Q: How does a nanobody hold on to a surface that mixes acidic side chains, hydrophobic patches and exposed backbone? That is the problem posed by this site on a CoA-binding domain-containing protein from Hahellaceae.

The target sequence: MSEPSLKRLLDSVETIILVGASEKQHRDSYKIMAFLLERGYEVFPVNPRLAGGELMGRPVFASITQAADHIRNQLNKSVDMVDVFRDPAHLGEVAKEAIAAGVRILWGQLGVQNAAAEAEARQAGLTVVTNQCPKIILR

The starting nanobody: QVQLQESGGGLVQAGGSLRLSCAASGSTFRILTMGWYRQAPGKQREFVAISFRRSLTYAGSVKGRFTISRDNAKNTVYLQMNSLEPEDTAVYYCNVYANFQSYWGQGTQVTVSA

Predicted structure:
Amino acid sequence: MSEPSLKRLLDSVETIILVGASEKQHRDSYKIMAFLLERGYEVFPVNPRLAGGELMGRPVFASITQAADHIRNQLNKSVDMVDVFRDPAHLGEVAKEAIAAGVRILWGQLGVQNAAAEAEARQAGLTVVTNQCPKIILR
Amino acid sequence: QVQLQESGGGLVQAGGSLRLSCAASGSTFRILTMGWYRQAPGKQREFVAISFRRSLTYAGSVKGRFTISRDNAKNTVYLQMNSLEPEDTAVYYCNVYANFQSYWGQGTQVTVSA
């Protein structure tokens, strides 16, 4: 997708489940979560190790499924995007969870791409973006 | 630097109400998130209610009983707690995300007796 098309896609997003959330300030997932919050996106961080805790004023969820259930049942909102900060080898399992959760967009961060996972998500009807960073697109 | 001061805690009978407040002072530019967490003795801290822009989020155990609100002119967040139950007994902490940092208040004790 072109940069203008990626910008329009991100402009359509309100809710973001961020997979691979970290409390460590030097990690890309930390920096991008902070950026997305500053830009007004409602970010729902996922990390099983940190679940139940707080990150940047947001409660941390154990899974995509838990976060998606919260967005739908507590907030009565759609789940727009899953933003992935995981090793590309894990993108397949994340994609299956995102498909099952009924999200609209699967977004792989810089260096996060996997052809088989991308094909599976696209076949299930998701919009798939990989190896892209929202901070670069929206700067 | 942001400094947080909670108030409004205390002892109340089951079924009663309390209103917590938390005033933020110092460098309060760009407060993005204000909210409440609580910690009961021997348990992990858990979120209670969070305000982010126009979105309000509640823990399932308090939804319908607690209401979060903000007074932006005073940089103050409130938690109206109605229909209190003994299991609501905890130290309640104000949490603010501002200036790319997370800040915590000292906590205020809420005790709900049967």

A: It has to cover the nonpolar patches while giving partners to the polar groups it takes away from water. All structures and outcomes here are computed predictions, and none is a measurement. Numbering runs sequentially along each chain, with no antibody scheme.

At the start, the binder's CDR1 meets target Leu37 and Glu38, CDR2 spreads around target Glu42 and Pro59, and CDR3 reaches target Glu38, Glu54 and Met56. Each design is compared with the reference, meaning the best so far.

Q: What does F100I do in the binder's CDR3?

A: It is predicted to diminish binding sharply. Phe100 rests against the target's helical Glu38, and with isoleucine no reliable complex emerges. Branching close to the backbone may suit this loop poorly.

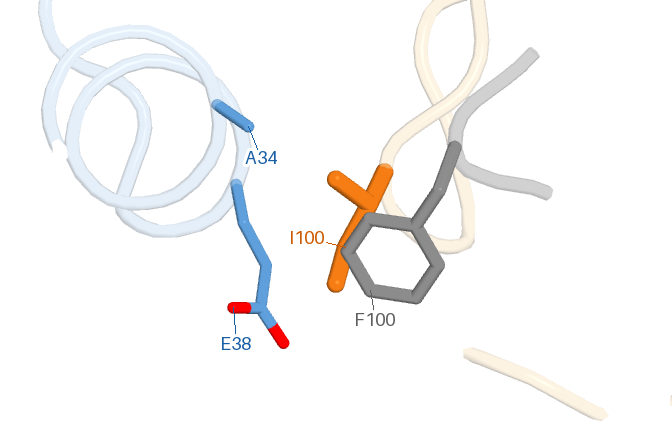
F100I near target Ala34 and Glu38, with the old side chain gray, the new one orange and target residues blue. The close-ups each come from a single predicted structure, whose polar contacts are dashed; the text follows the consensus of the predictions, so the two can differ.

Q: And R30N in CDR1 with I50Y in CDR2?

A: The predicted effect is positive, and this becomes the reference. Binder position 30 trades a salt bridge with target Glu38 for a hydrogen bond. Ile50 lay against target Pro59, while the longer Tyr50 also covers Arg58. Binder Thr33 and Tyr37 gain hydrogen bonds to target Arg58 and the Gly57 backbone, respectively, though binder Lys63 loses its bond to the target's Gln74 backbone. The fit may be closer, but this design cannot apportion the credit.

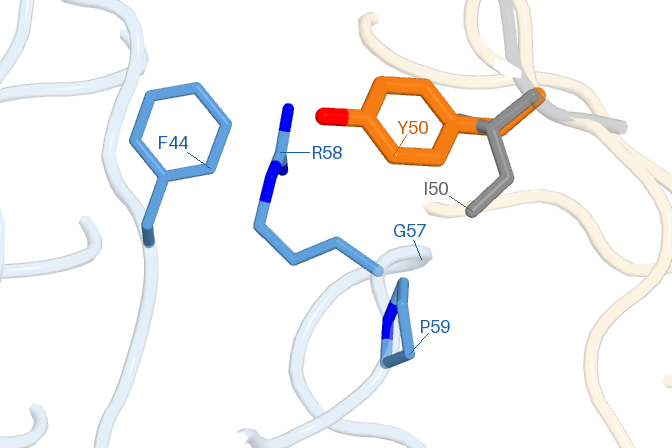
I50Y beside target Phe44, Gly57, Arg58 and Pro59.

Q: What about N30D, F52R and L56I together?

A: This design is predicted to bind far worse, with no dependable pose. Aspartate would put a negative charge beside target Glu38. Arginine replaces a CDR2 ring lying across target Leu37, Gly40, Tyr41 and Glu42. Either could be costly, whereas binder Leu56 only grazes target Leu75.

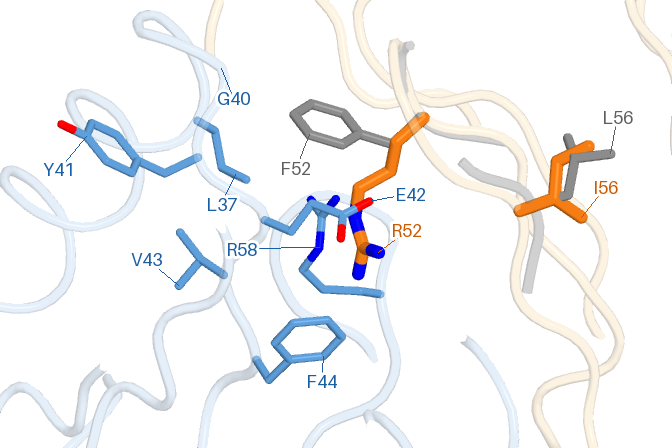
F52R and L56I laid onto the reference pose, near target Leu37, Gly40, Tyr41 and Glu42.

Q: How do Y58L in CDR2 and Y97E in CDR3 fare?

A: The predicted effect is strongly negative, and the binder cannot be placed with confidence. Its Tyr58 bonds to target Gln74 through the backbone, which leucine could also do. Its Tyr97 sits against target Met56, a poor neighbor for a carboxylate, so Y97E is the likelier suspect.

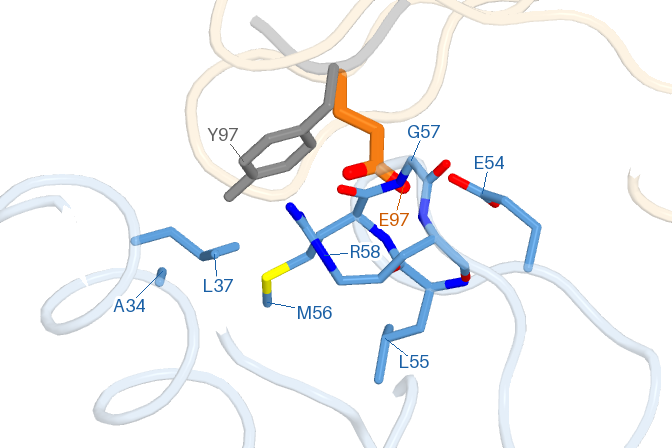
Y97E laid onto the reference pose, near target Leu37, Glu54 and Met56.

Q: What happens with F100Y?

A: It is predicted to boost binding and is carried forward. Both rings touch target Ala34, and both residues make a backbone hydrogen bond to the target's Tyr30. The Glu38 contact disappears and the hydroxyl finds no evident partner, so the contacts leave the gain unexplained.

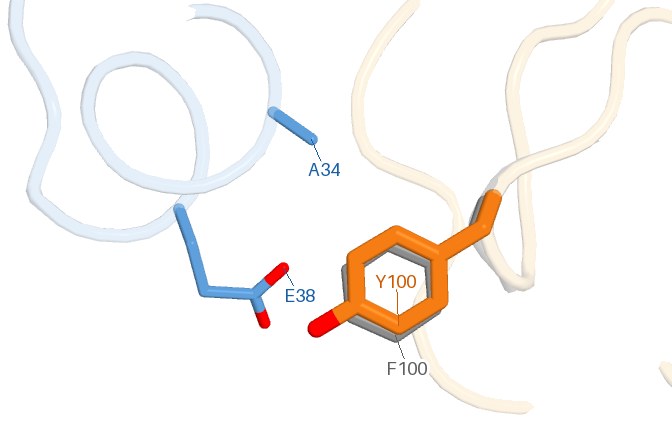
F100Y beside target Ala34 and Glu38.

Q: What of S55N and T57I in CDR2, along with Y100G?

A: Together they are predicted to bind better, giving a new reference. Asn55 keeps serine's hydrogen bond to target Glu42 and also reaches Lys77. Ile57 gives up threonine's bond to target His70 but nestles among Glu42, Phe44, His70 and Leu75, a plausible home for a nonpolar side chain. Binder Tyr50 now touches and hydrogen-bonds to target Glu42.

Gly100 loses the Ala34 contact yet retains the backbone bond to target Tyr30. No single mutation can be credited, but a ring at 100 appears dispensable here, which suggests isoleucine's trouble concerns loop shape.

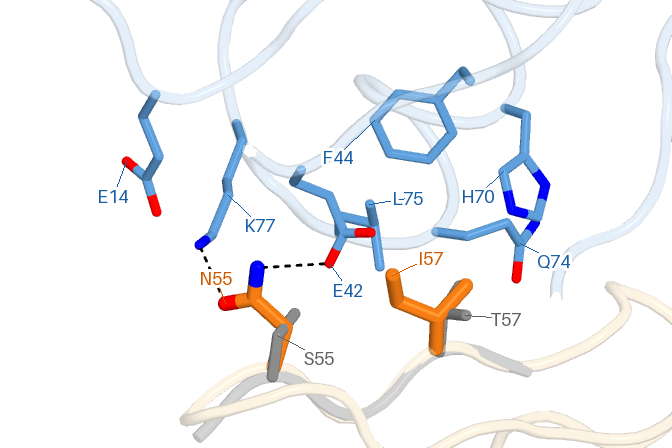
T57I and S55N among target Glu42, Phe44, His70, Leu75 and Lys77.

Q: And N55K with S102Y?

A: They are predicted to diminish binding greatly, leaving no trustworthy pose. Lysine might pair with target Glu42, but would also face the like charge of Lys77. In CDR3, bulky tyrosine replaces a small serine that hydrogen-bonds to target Glu54. Either could be responsible.

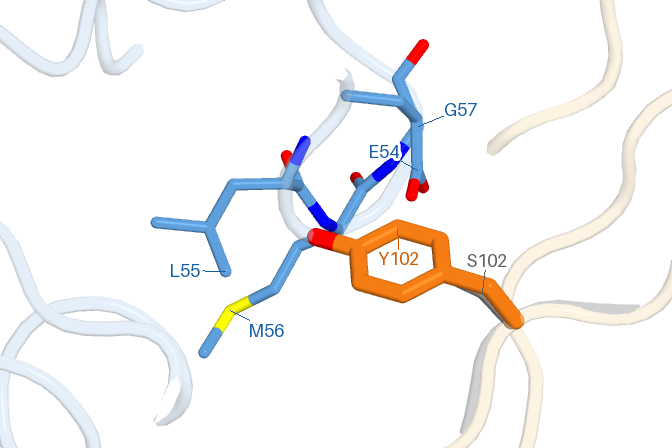
S102Y laid onto the reference pose, near target Glu54, Leu55, Met56 and Gly57.

Q: What does Y58E do alone?

A: Predicted binding is essentially unchanged, so the reference stays. Binder Tyr58 now only brushes target His70 and Gln74, and glutamate only Gln74. Binder Asn55 loses its bond to target Lys77 at no clear cost. Such tolerance at 58 adds to the suspicion of Y97E.

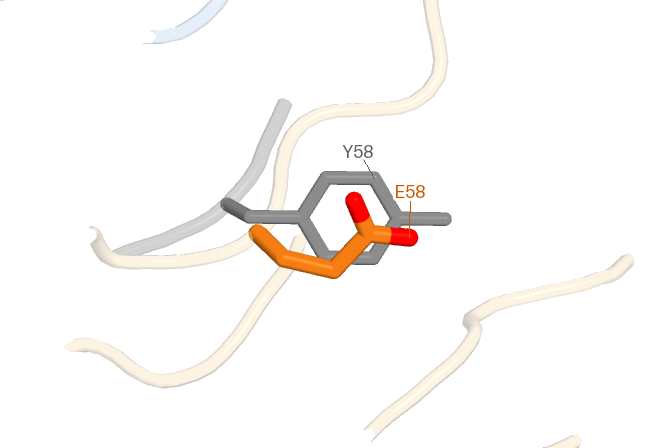
Y58E, with no target residue close enough to be drawn.

Q: And L56F?

A: The predicted effect is neutral, and the mutation is not kept. Leucine skims target Leu75 and phenylalanine skims Gln74, so the ring probably has little to bury. The bond from binder Asn55 to target Lys77 again drops out.

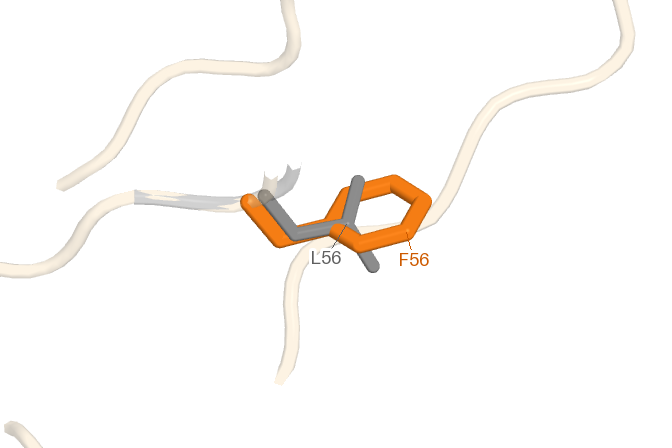
L56F, with no target residue near enough to appear.

Q: What follows from Y50I?

A: The design is predicted to bind much worse. Isoleucine keeps target Pro59 but loses Arg58 and Glu42, hydrogen bond included. Binder Asn30 and Thr33 also lose their bonds to target Glu38 and Arg58, and a new contact between binder Phe47 and target His70 does not compensate. This isolates Tyr50, whose reach and hydroxyl probably help seat neighboring residues too.

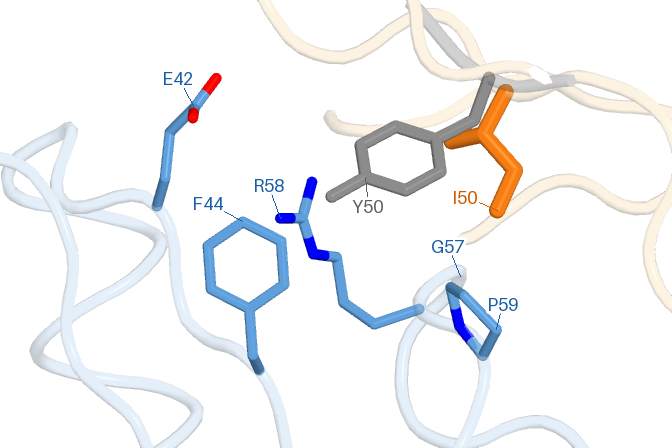
Y50I beside target Glu42, Phe44, Gly57, Arg58 and Pro59.

Q: How about I57L, N95Q and Y97D?

A: The predicted effect is heavily negative, with no convincing complex. Leucine reshapes the contact with target Phe44 and Leu75, glutamine lengthens a CDR3 side chain already against target Glu54, and aspartate brings charge to target Met56. The last echoes Y97E, though the causes cannot be separated.

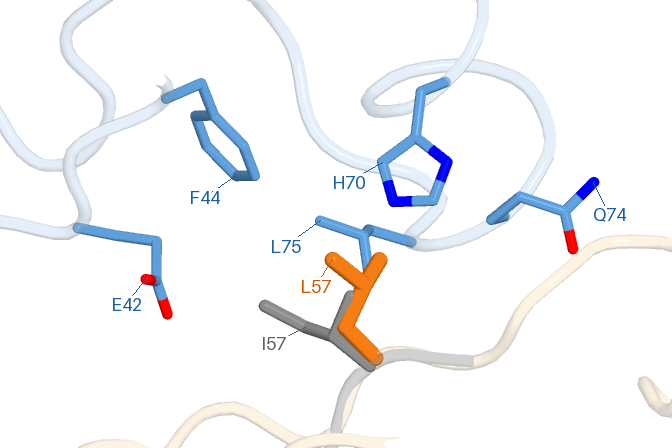
I57L laid onto the reference pose, among target Glu42, Phe44, His70 and Leu75.

Q: And Y50V with N55K?

A: This pair is predicted to diminish binding severely, and the pose becomes uncertain. Valine, like isoleucine, lacks the length and hydroxyl that tyrosine uses to reach target Glu42. That could suffice, so the cost of lysine near target Lys77 remains unknown.

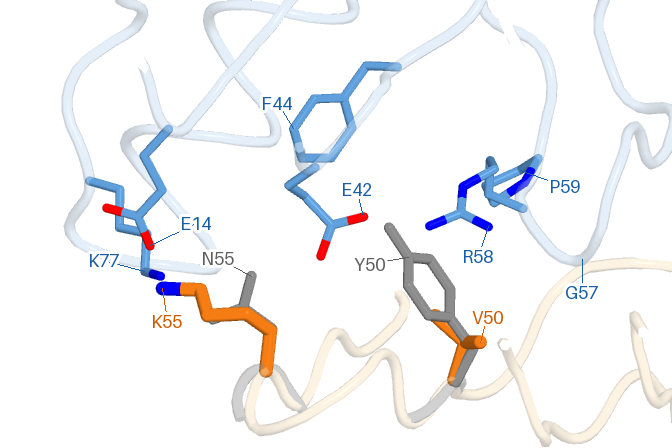
Y50V and N55K laid onto the reference pose, near target Glu42, Arg58, Pro59 and Lys77.

Q: What do N30Q and Y97I give?

A: A design predicted to bind far worse, without a credible pose. Glutamine keeps the amide that bonds to target Glu38 but moves it outward. Isoleucine is nonpolar, yet may not cover target Met56 as a ring does. Either change of shape could matter.

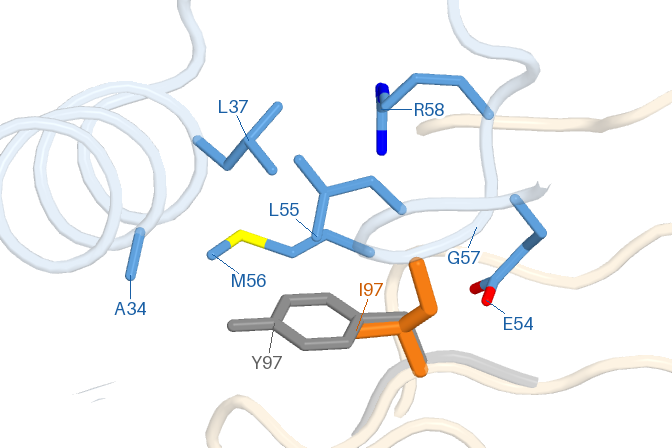
Y97I laid onto the reference pose, near target Leu37, Glu54 and Met56.

Q: What about F52Y, R53K and S102F?

A: Their predicted effect is strongly negative, and no firm placement results. Binder position 52 gains a hydroxyl, lysine replaces the arginine lying against target Gly40, and phenylalanine removes serine's bond to target Glu54. A ring at 102 again accompanies a large loss, though never as the sole mutation.

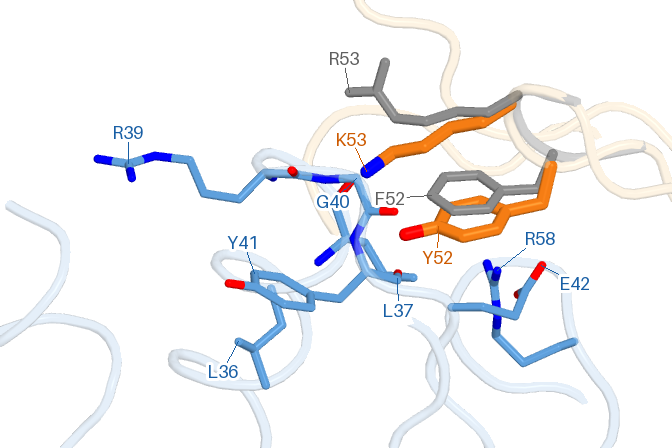
F52Y and R53K laid onto the reference pose, near target Leu37, Gly40, Tyr41 and Glu42.

Q: And L32I in CDR1 with F52M?

A: These are predicted to diminish binding substantially. Ile32 touches target Leu37 and Glu38 as leucine does, while Met52 keeps Leu37 and Gly40 but loses Tyr41 and Glu42. Binder Tyr50 gains a bond to target Arg58, and binder Tyr97 a contact with Leu37, without rescuing the design. Losing the flat ring is the likelier cause.

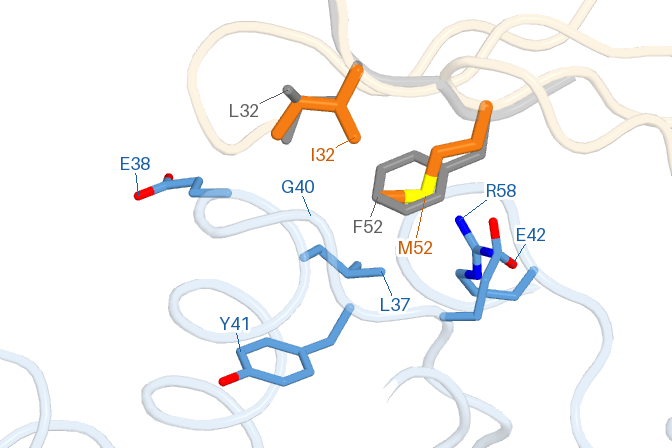
F52M and L32I near target Leu37, Glu38, Gly40, Tyr41 and Glu42.

Q: How do F52W and Y97R fare?

A: The design is predicted to bind much worse and has no reliable pose. Tryptophan may be too wide for the surface around target Gly40, and arginine puts a flexible, charged group where a ring covered target Met56. Neither is isolated.

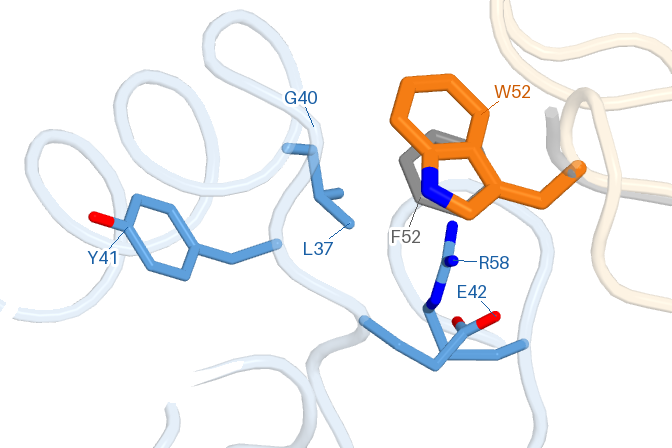
F52W laid onto the reference pose, near target Leu37, Gly40, Tyr41 and Glu42.

Q: What does F52Y do by itself?

A: Predicted binding holds about level, and the reference stands. Tyrosine preserves phenylalanine's contacts and adds hydrogen bonds to the target backbone at Leu37 and Tyr41, perhaps only repaying the cost of burying its hydroxyl. The loss in the triple design therefore points to R53K, S102F or the combination.

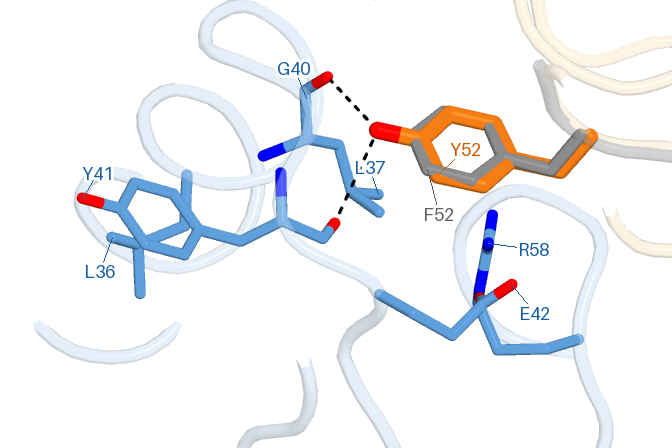
F52Y beside target Leu37, Gly40, Tyr41 and Glu42.

Q: Which design comes out best overall?

A: The one carrying R30N, I50Y, S55N, T57I and F100G relative to the start. It is predicted to bind far better, with a confidently modelled interface.

Its sequence: QVQLQESGGGLVQAGGSLRLSCAASGSTFNILTMGWYRQAPGKQREFVAYSFRRNLIYAGSVKGRFTISRDNAKNTVYLQMNSLEPEDTAVYYCNVYANGQSYWGQGTQVTVSA

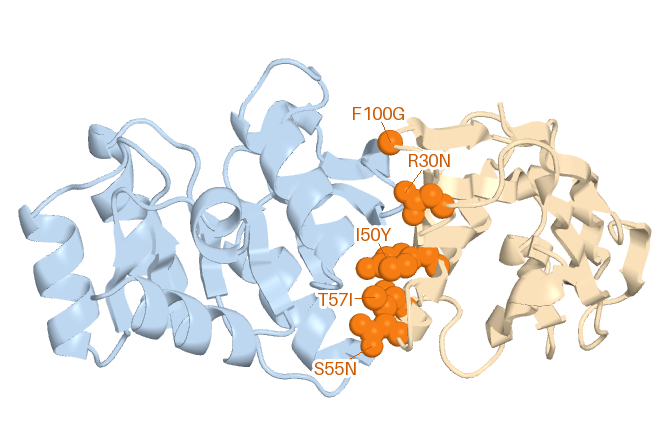
The final complex, with the target pale blue, the binder pale orange and side chains that differ from the start as orange spheres.

Q: What does this target want from a binder?

A: The predictions most clearly favor tyrosine at binder position 50, spanning target Glu42, Arg58 and Pro59, and phenylalanine or tyrosine at 52, lying across the target surface from Leu37 to Glu42. With less certainty, since the mutations come in groups, they favor binder Ile57 by target Phe44 and Leu75, and binder Tyr97 on target Met56. Compact hydrogen-bonding side chains at binder positions 30, 55 and 102 appear to suit target Glu38, Glu42 and Glu54, respectively.

Binder positions 56 and 58 look permissive, and 100 can work through its backbone. The predictions argue against isoleucine at 100 and short aliphatic side chains at 50 and, more tentatively, against losing the six-membered ring at 52, charge at 97 and bulk at 102.